Client: The target is an MmcQ/YjbR family DNA-binding protein from Bacillota: MTSADWIKEAIQEKAGVEMDFKLEWDAFRFLLFHKMFAMLGYNKEREPILTLKLPPEEGAWYREEYDFITEGYYMNKVHWISIRYEETDQQLLAELMDKSYEHFLRTLTKKQQQQIYELQHGK

The starting minibinder is: SREEIERRRERIVDAIDEFIDEYIENPEPYDAWDIFMEIRRRNPALAREIISLGRILNGVEEEYDEEEVDDYFYQDVMPRVQRRRRRRRRRRQ

Predicted starting complex, target first:
Amino acid sequence: MTSADWIKEAIQEKAGVEMDFKLEWDAFRFLLFHKMFAMLGYNKEREPILTLKLPPEEGAWYREEYDFITEGYYMNKVHWISIRYEETDQQLLAELMDKSYEHFLRTLTKKQQQQIYELQHGK
Amino acid sequence: SREEIERRRERIVDAIDEFIDEYIENPEPYDAWDIFMEIRRRNPALAREIISLGRILNGVEEEYDEEEVDDYFYQDVMPRVQRRRRRRRRRRQ
């Protein structure tokens, strides 16, 4: 199983996540309530990247700490980071995917957050 | 109305396509963030139209961060611009 396959499986296991493929970007998108929070594709140099939405201060910290984490490719550079995920392990990737998902959940309406909670707890 | 929203979207796509022709020498592949920042600088009226439509599509009557509206730009508008420019390149050949 490739790192890309594992990433797709891990993100899709999160409640409410939908995945589609965006031909224009040559990338998979991951959405909650039709809004994208993660993208799995390639940068300009064709390196495989995972691009995630995070709070700006957390994103800045990760970019400073790791050479393989950069400003979000294509996307808003304040709110997105890109990870060359073949250069790191599943533990860090899982941590970042969790942070991104939980951050994005808090930006949804209270009704949407309740719907996700119900999916997580047995419906 | 839905028809009006589609017309506004198409006008924005056309305007961005023309903006790229005028100001961006080697646009492909381009970083959509850099394009939006140039639009804000050189054609602030177009930037405001993009933001305005994003507010309508997100159903926001409250003021919200300009960067929240930018997701519409990246996820919908720019892919349409890219498709349009790809079609024009084929016709010119």

Consultant: All structures and changes in binding here are computed, not measured.

Client: Take W33Y+D76Q+P79I. Binder W33 pairs backbones with target Y74 and rests against N76 and K77. Binder P79 touches target K22, E24 and W25, while D76 has no steady partner. Does this raise, lower or preserve binding?

Consultant: It lowers predicted binding. No reliable pose emerges, and the three edits cannot be judged separately.

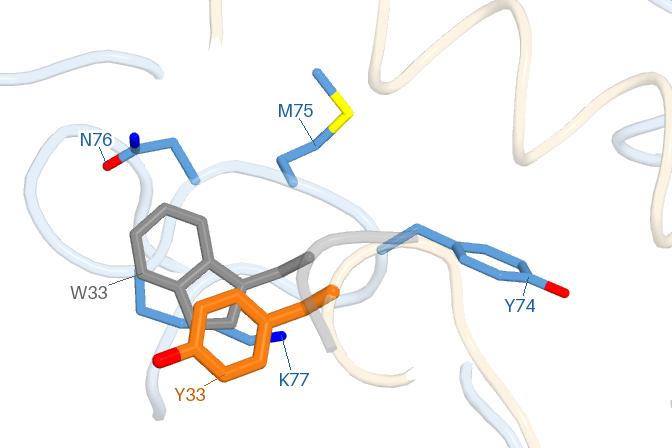
W33Y near target Y74, M75, N76 and K77, with the old side chain gray, the new one orange and target residues blue. In every panel, a dashed line is a polar contact in that particular model; the text goes by what most predictions agree on, which may be fewer bonds.

Client: Does D31Y+E67D make the binder less effective? Its loop residue D31 hydrogen-bonds to the target's Y74 backbone and forms a salt bridge with K77. E67 grazes target N76.

Consultant: Yes, it is predicted to be less effective, with no dependable pose. Tyrosine cannot supply the charge facing target K77, which may contribute.

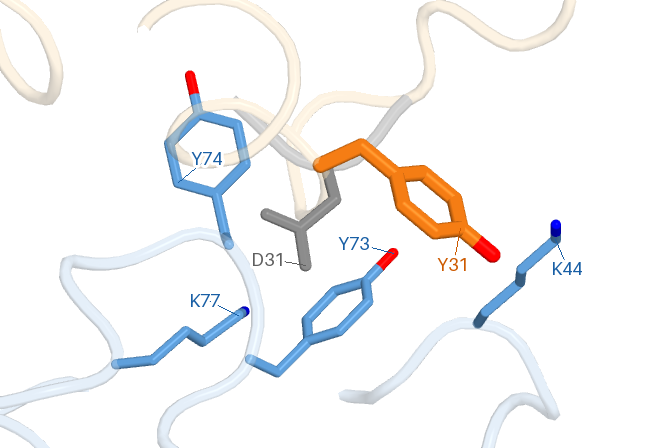
D31Y laid onto the parent's pose, near target K44, Y73, Y74 and K77.

Client: What is expected of Y30K+A32T? Binder Y30 brushes target Y74, and A32, in helix 2, packs against it.

Consultant: Binding is expected to diminish, and the placement is uncertain. Branched threonine might crowd the target's ring, but that edit is not isolated.

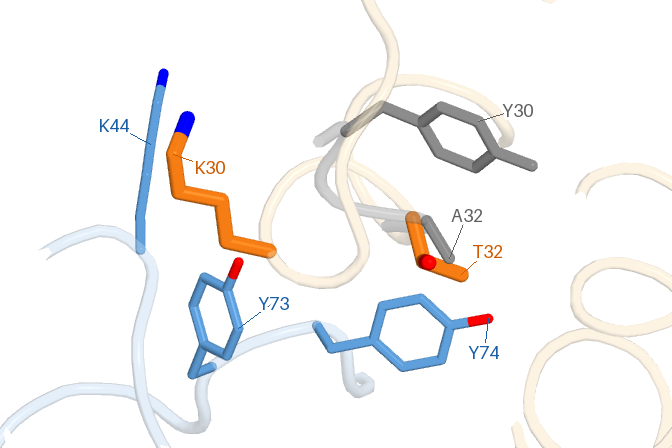
Y30K+A32T laid onto the parent's pose, near target K44, Y73 and Y74.

Client: In W33Y+F73Y, binder W33 lies along target Y74, N76 and K77, and F73 has no regular contact. Does binding rise, fall or hold?

Consultant: It falls in the prediction. Without a trustworthy pose, contacts cannot explain why.

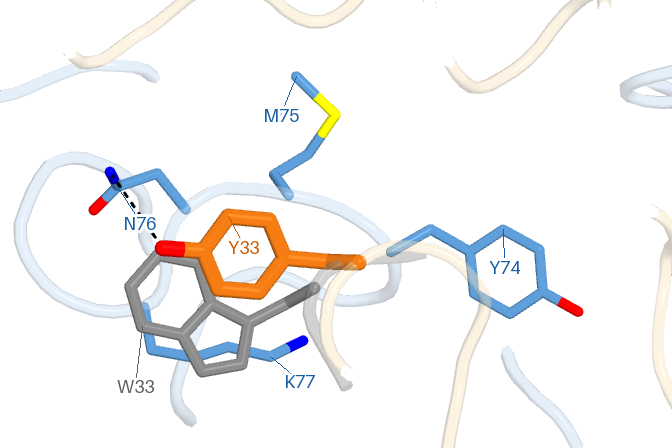
W33Y near target Y74, M75, N76 and K77.

Client: Is D31N+P79Y+Q82H less effective? Binder D31 holds target Y74 and K77, P79 meets target K22, E24 and W25, and Q82 hydrogen-bonds to the target's E24 backbone.

Consultant: Yes, predicted binding weakens and no clear pose forms. This mutant also removes the charge at 31, though either helix 4 edit could matter.

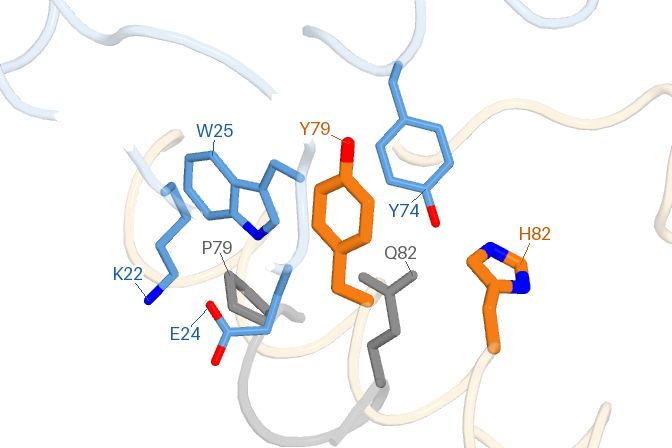
P79Y+Q82H near target K22, E24, W25 and Y74.

Client: What should Q75L do? Binder Q75, in helix 4, touches target M36 and hydrogen-bonds through its backbone to K22.

Consultant: Predicted binding is about unchanged, so the parent sequence stays. The pose shifts, and leucine meets target W25, Y74 and M75, while the binder's own Y74 loses its packing. Gains and losses may cancel.

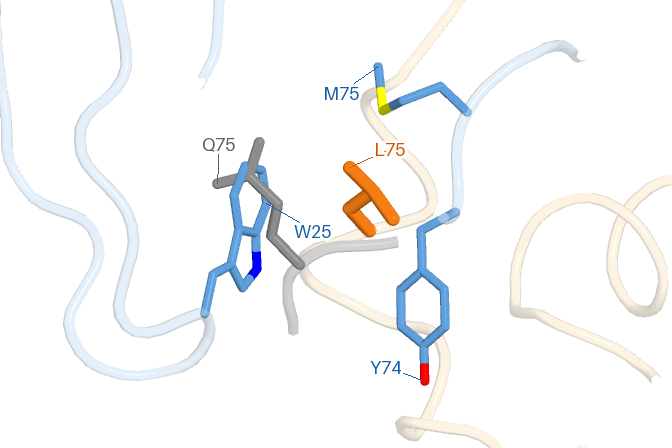
Q75L near target W25, Y74 and M75, with the old binder laid onto the new pose.

Client: Consider W33Y+P79I+Q82E. Binder W33 sits by target Y74, N76 and K77, P79 by target K22, E24 and W25, and Q82 bonds to target E24. Is binding raised, lowered or preserved?

Consultant: Raised, by prediction, and this becomes the parent sequence. In a shifted pose, Y33 packs against target M75, N76 and K77, I79 against target E24, W25 and Y74, and E82 hydrogen-bonds to target Y74. Isoleucine plausibly suits those rings and the helix better than proline. Yet W33Y+P79I loses ground alongside D76Q, so Q82E, keeping D76, or both may be decisive.

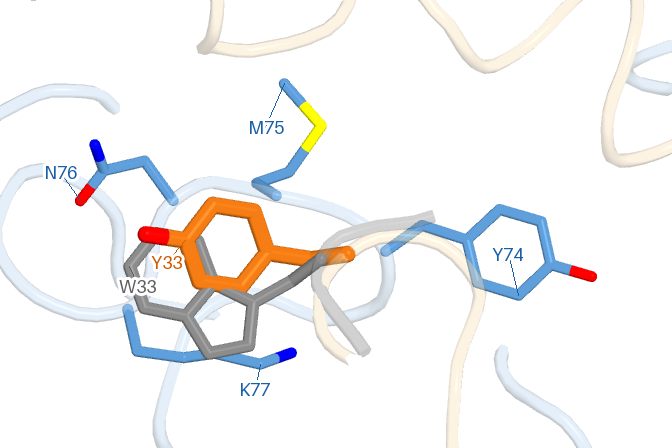
W33Y near target Y74, M75, N76 and K77.

Client: Does E67Q+D76E+I79V make the binder less effective? Its E67 now hydrogen-bonds to target H79, D76 bonds to target K22 and W25, and I79 touches target E24, W25 and Y74.

Consultant: Yes, predicted binding is far weaker, with no credible pose. Even conservative edits alter reach: a longer acid may misalign the bonds, and valine covers less ring surface.

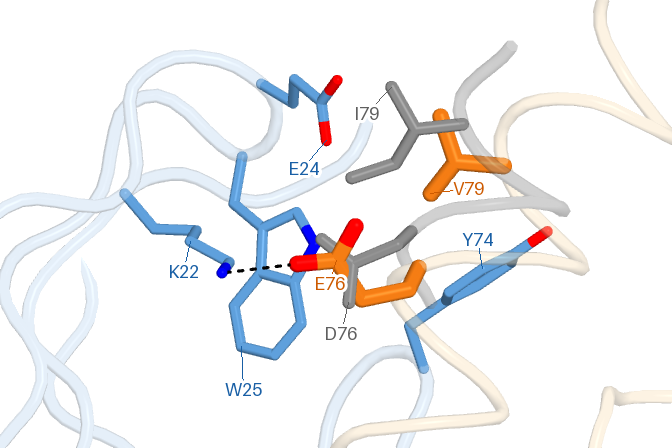
D76E+I79V near target K22, E24, W25 and Y74.

Client: What is the outlook for P29E+I79P+E82Q? Binder P29 lacks a steady contact, I79 lies against target E24, W25 and Y74, and E82 bonds to target Y74.

Consultant: Computed binding is much diminished, and the pose is unresolved. Two edits undo helix 4 changes, suggesting that one or both matter, though P29E clouds the comparison.

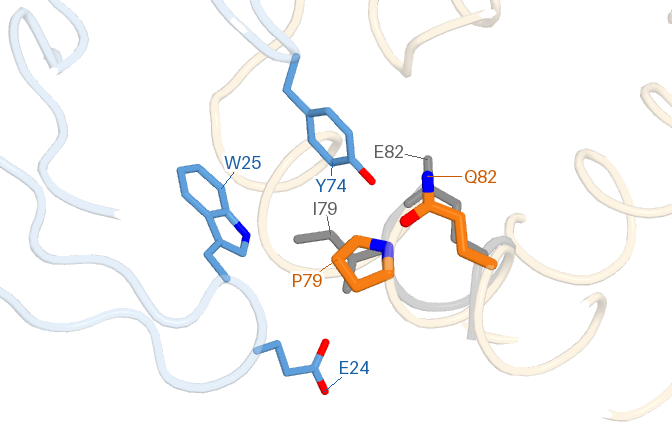
I79P+E82Q laid onto the parent's pose, near target E24, W25 and Y74.

Client: Does Y33L+N58S+G59Q raise, lower or preserve binding? Binder Y33 covers target M75, N76 and K77, N58 hydrogen-bonds to target R29, and G59 makes no lasting contact.

Consultant: It sharply lowers predicted binding, leaving no convincing pose. Losing the ring, shortening the hydrogen-bonding side chain or stiffening the loop could each contribute.

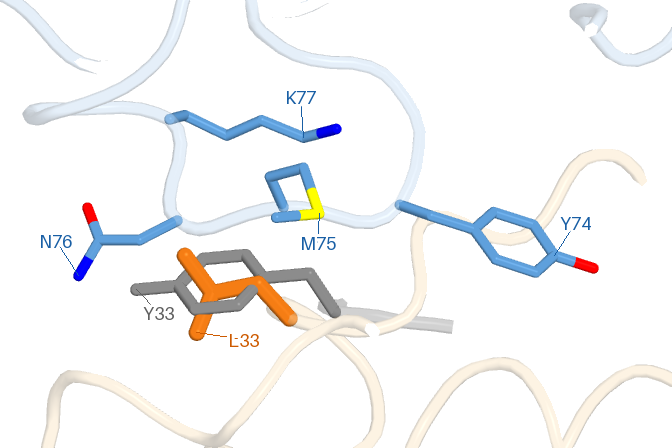
Y33L laid onto the parent's pose, near target Y74, M75, N76 and K77.

Client: Is the binder less effective with D31S alone? D31 still bonds to the target's Y74 backbone and K77.

Consultant: Yes, far less in the prediction, and it has no settled pose. This isolates position 31. Serine, like tyrosine and asparagine, is uncharged, so the acid facing target K77 is probably important.

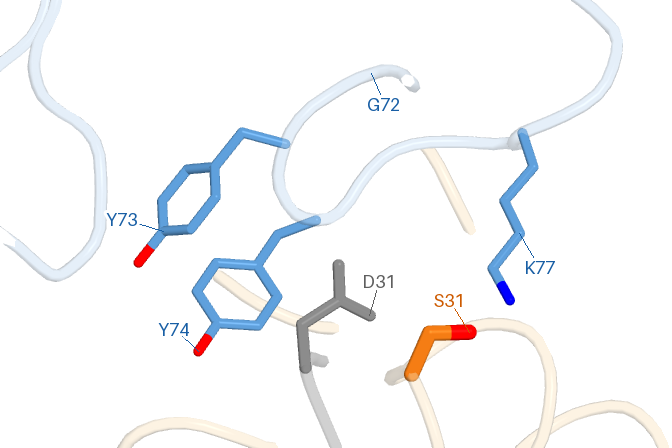
D31S near target G72, Y73, Y74 and K77.

Client: What is expected of Q75L in this parent sequence, where binder Q75 rests on target W25 and Y74?

Consultant: Binding is expected to improve greatly, so the edit is carried forward. Leucine touches the same rings, and binder Y33 gains a hydrogen bond to target N76, though a few contacts elsewhere vanish. A nonpolar side chain likely suits this aromatic patch better than an amide. The edit may pay off now because position 75 already faces the patch.

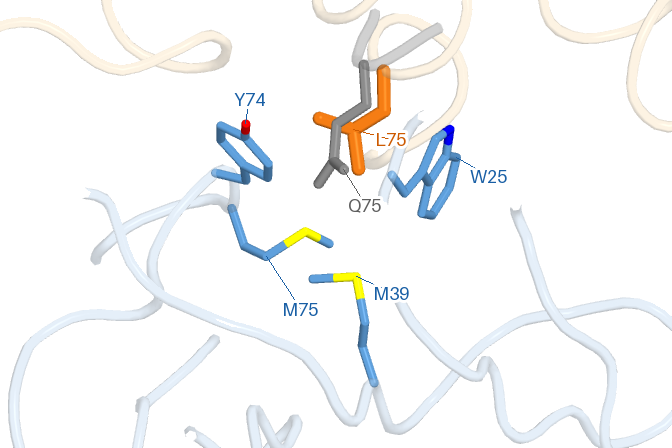
Q75L near target W25, M39, Y74 and M75.

Client: With I16V+D34E, does binding go up, go down or stay level? Binder I16, in helix 1, has no steady target contact, and D34 only just reaches target K77.

Consultant: Predicted binding goes up, making this the parent sequence. E34 packs against target K77, and binder D70 gains contact with target H79. Glutamate's extra reach is a plausible reason, but V16, though still without a partner, could act indirectly.

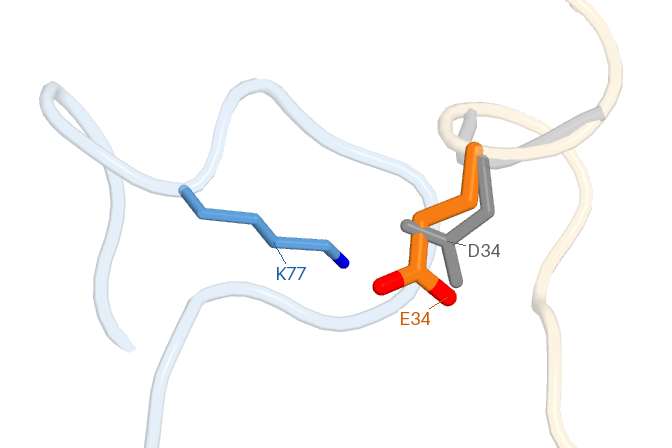
D34E near target K77.

Client: Does A32G+L75I reduce effectiveness? Binder A32 leans on target Y74, and L75 on target W25 and Y74.

Consultant: No, it is modelled as about equally effective, and the parent sequence stays. Glycine hardly reaches target Y74, but isoleucine keeps both rings and binder M78 joins in at target Y74. Either nonpolar isomer seems to fit at 75.

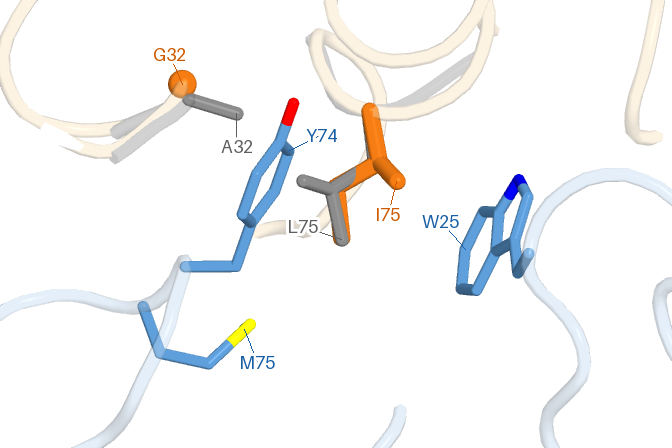
A32G+L75I near target W25, Y74 and M75.

Client: What is the likely result of D76W+R83M? Binder D76 has a salt bridge to target K22 and a hydrogen bond to W25. R83 bonds to the target's E24 backbone.

Consultant: Predicted binding is much weaker. W76 only packs against target W25, and M83 has no steady partner. Nonpolar bulk apparently cannot replace these polar links, though each edit's share is unknown.

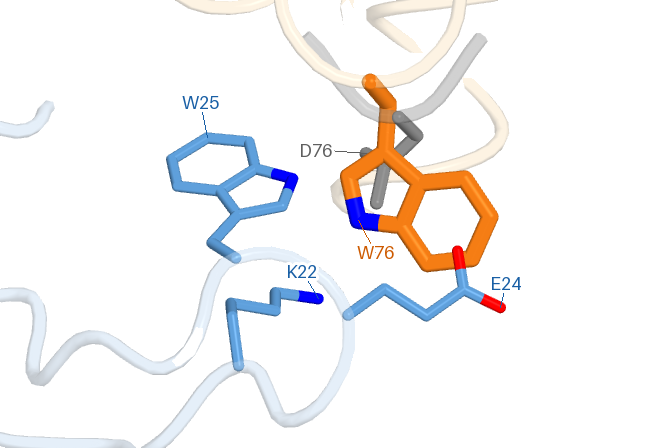
D76W near target K22, E24 and W25.

Client: Does V69N+Y74W+E82W raise, lower or preserve binding? Binder V69 skims target N76, binder Y74 bonds to the backbone of target Y74, and E82 bonds to that same target residue.

Consultant: It lowers predicted binding substantially. W74 keeps its bond and adds contact with target M75, but W82 scarcely meets target Y74, and N69 only grazes target K35. Losing the E82 hydrogen bond is one possible cause.

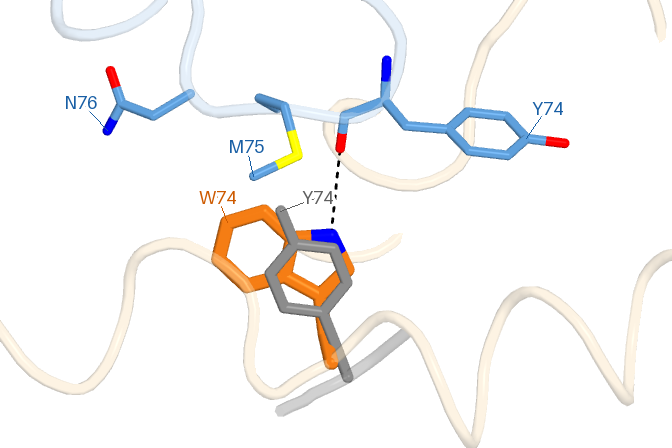
Binder Y74W near target Y74, M75 and N76.

Client: Does Y33V make the binder less effective? Its Y33 spans target Y74 through K77 and hydrogen-bonds to N76.

Consultant: Yes, it is predicted to be much less effective. Valine keeps target Y74, M75 and K77 but loses N76, and binder E34 slips off target K77. This stretch seems to need a large ring, which also fits the leucine mutant's result.

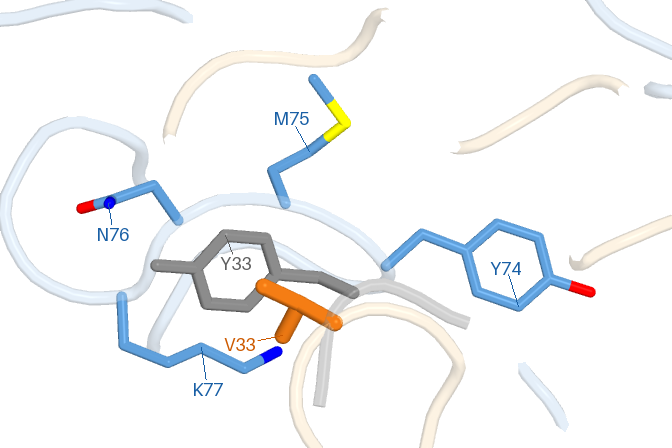
Y33V near target Y74, M75, N76 and K77.

Client: Which design is best overall, and what does this target want?

Consultant: The best carries I16V+W33Y+D34E+Q75L+P79I+Q82E. It has a confident modelled interface and far stronger predicted binding than the start: SREEIERRRERIVDAVDEFIDEYIENPEPYDAYEIFMEIRRRNPALAREIISLGRILNGVEEEYDEEEVDDYFYLDVMIRVERRRRRRRRRRQ

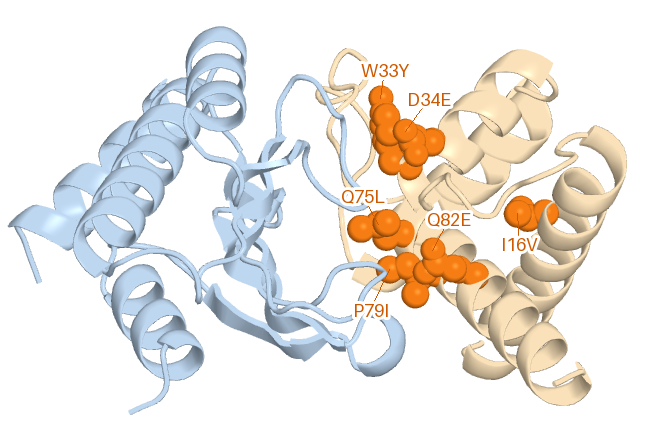
The final complex, with the target pale blue, the binder pale orange and side chains that differ from the start as orange spheres.

The predictions favor two groups of binder residues. Along the target's Y74 to K77 loop, they favor aspartate at 31, tyrosine at 33 and, less certainly, glutamate at 34. On helix 4, they favor leucine or isoleucine at 75 and isoleucine at 79, against target W25 and Y74. Around these sit polar partners: D76 for target K22 and W25, E82 for target Y74, and R83 for target E24.

Single edits support the choices at 31, 33 and 75, while the rest come from combined edits. The predictions argue against removing the charge at 31, shrinking 33 to an aliphatic side chain, or trading the polar partners on helix 4 for nonpolar bulk.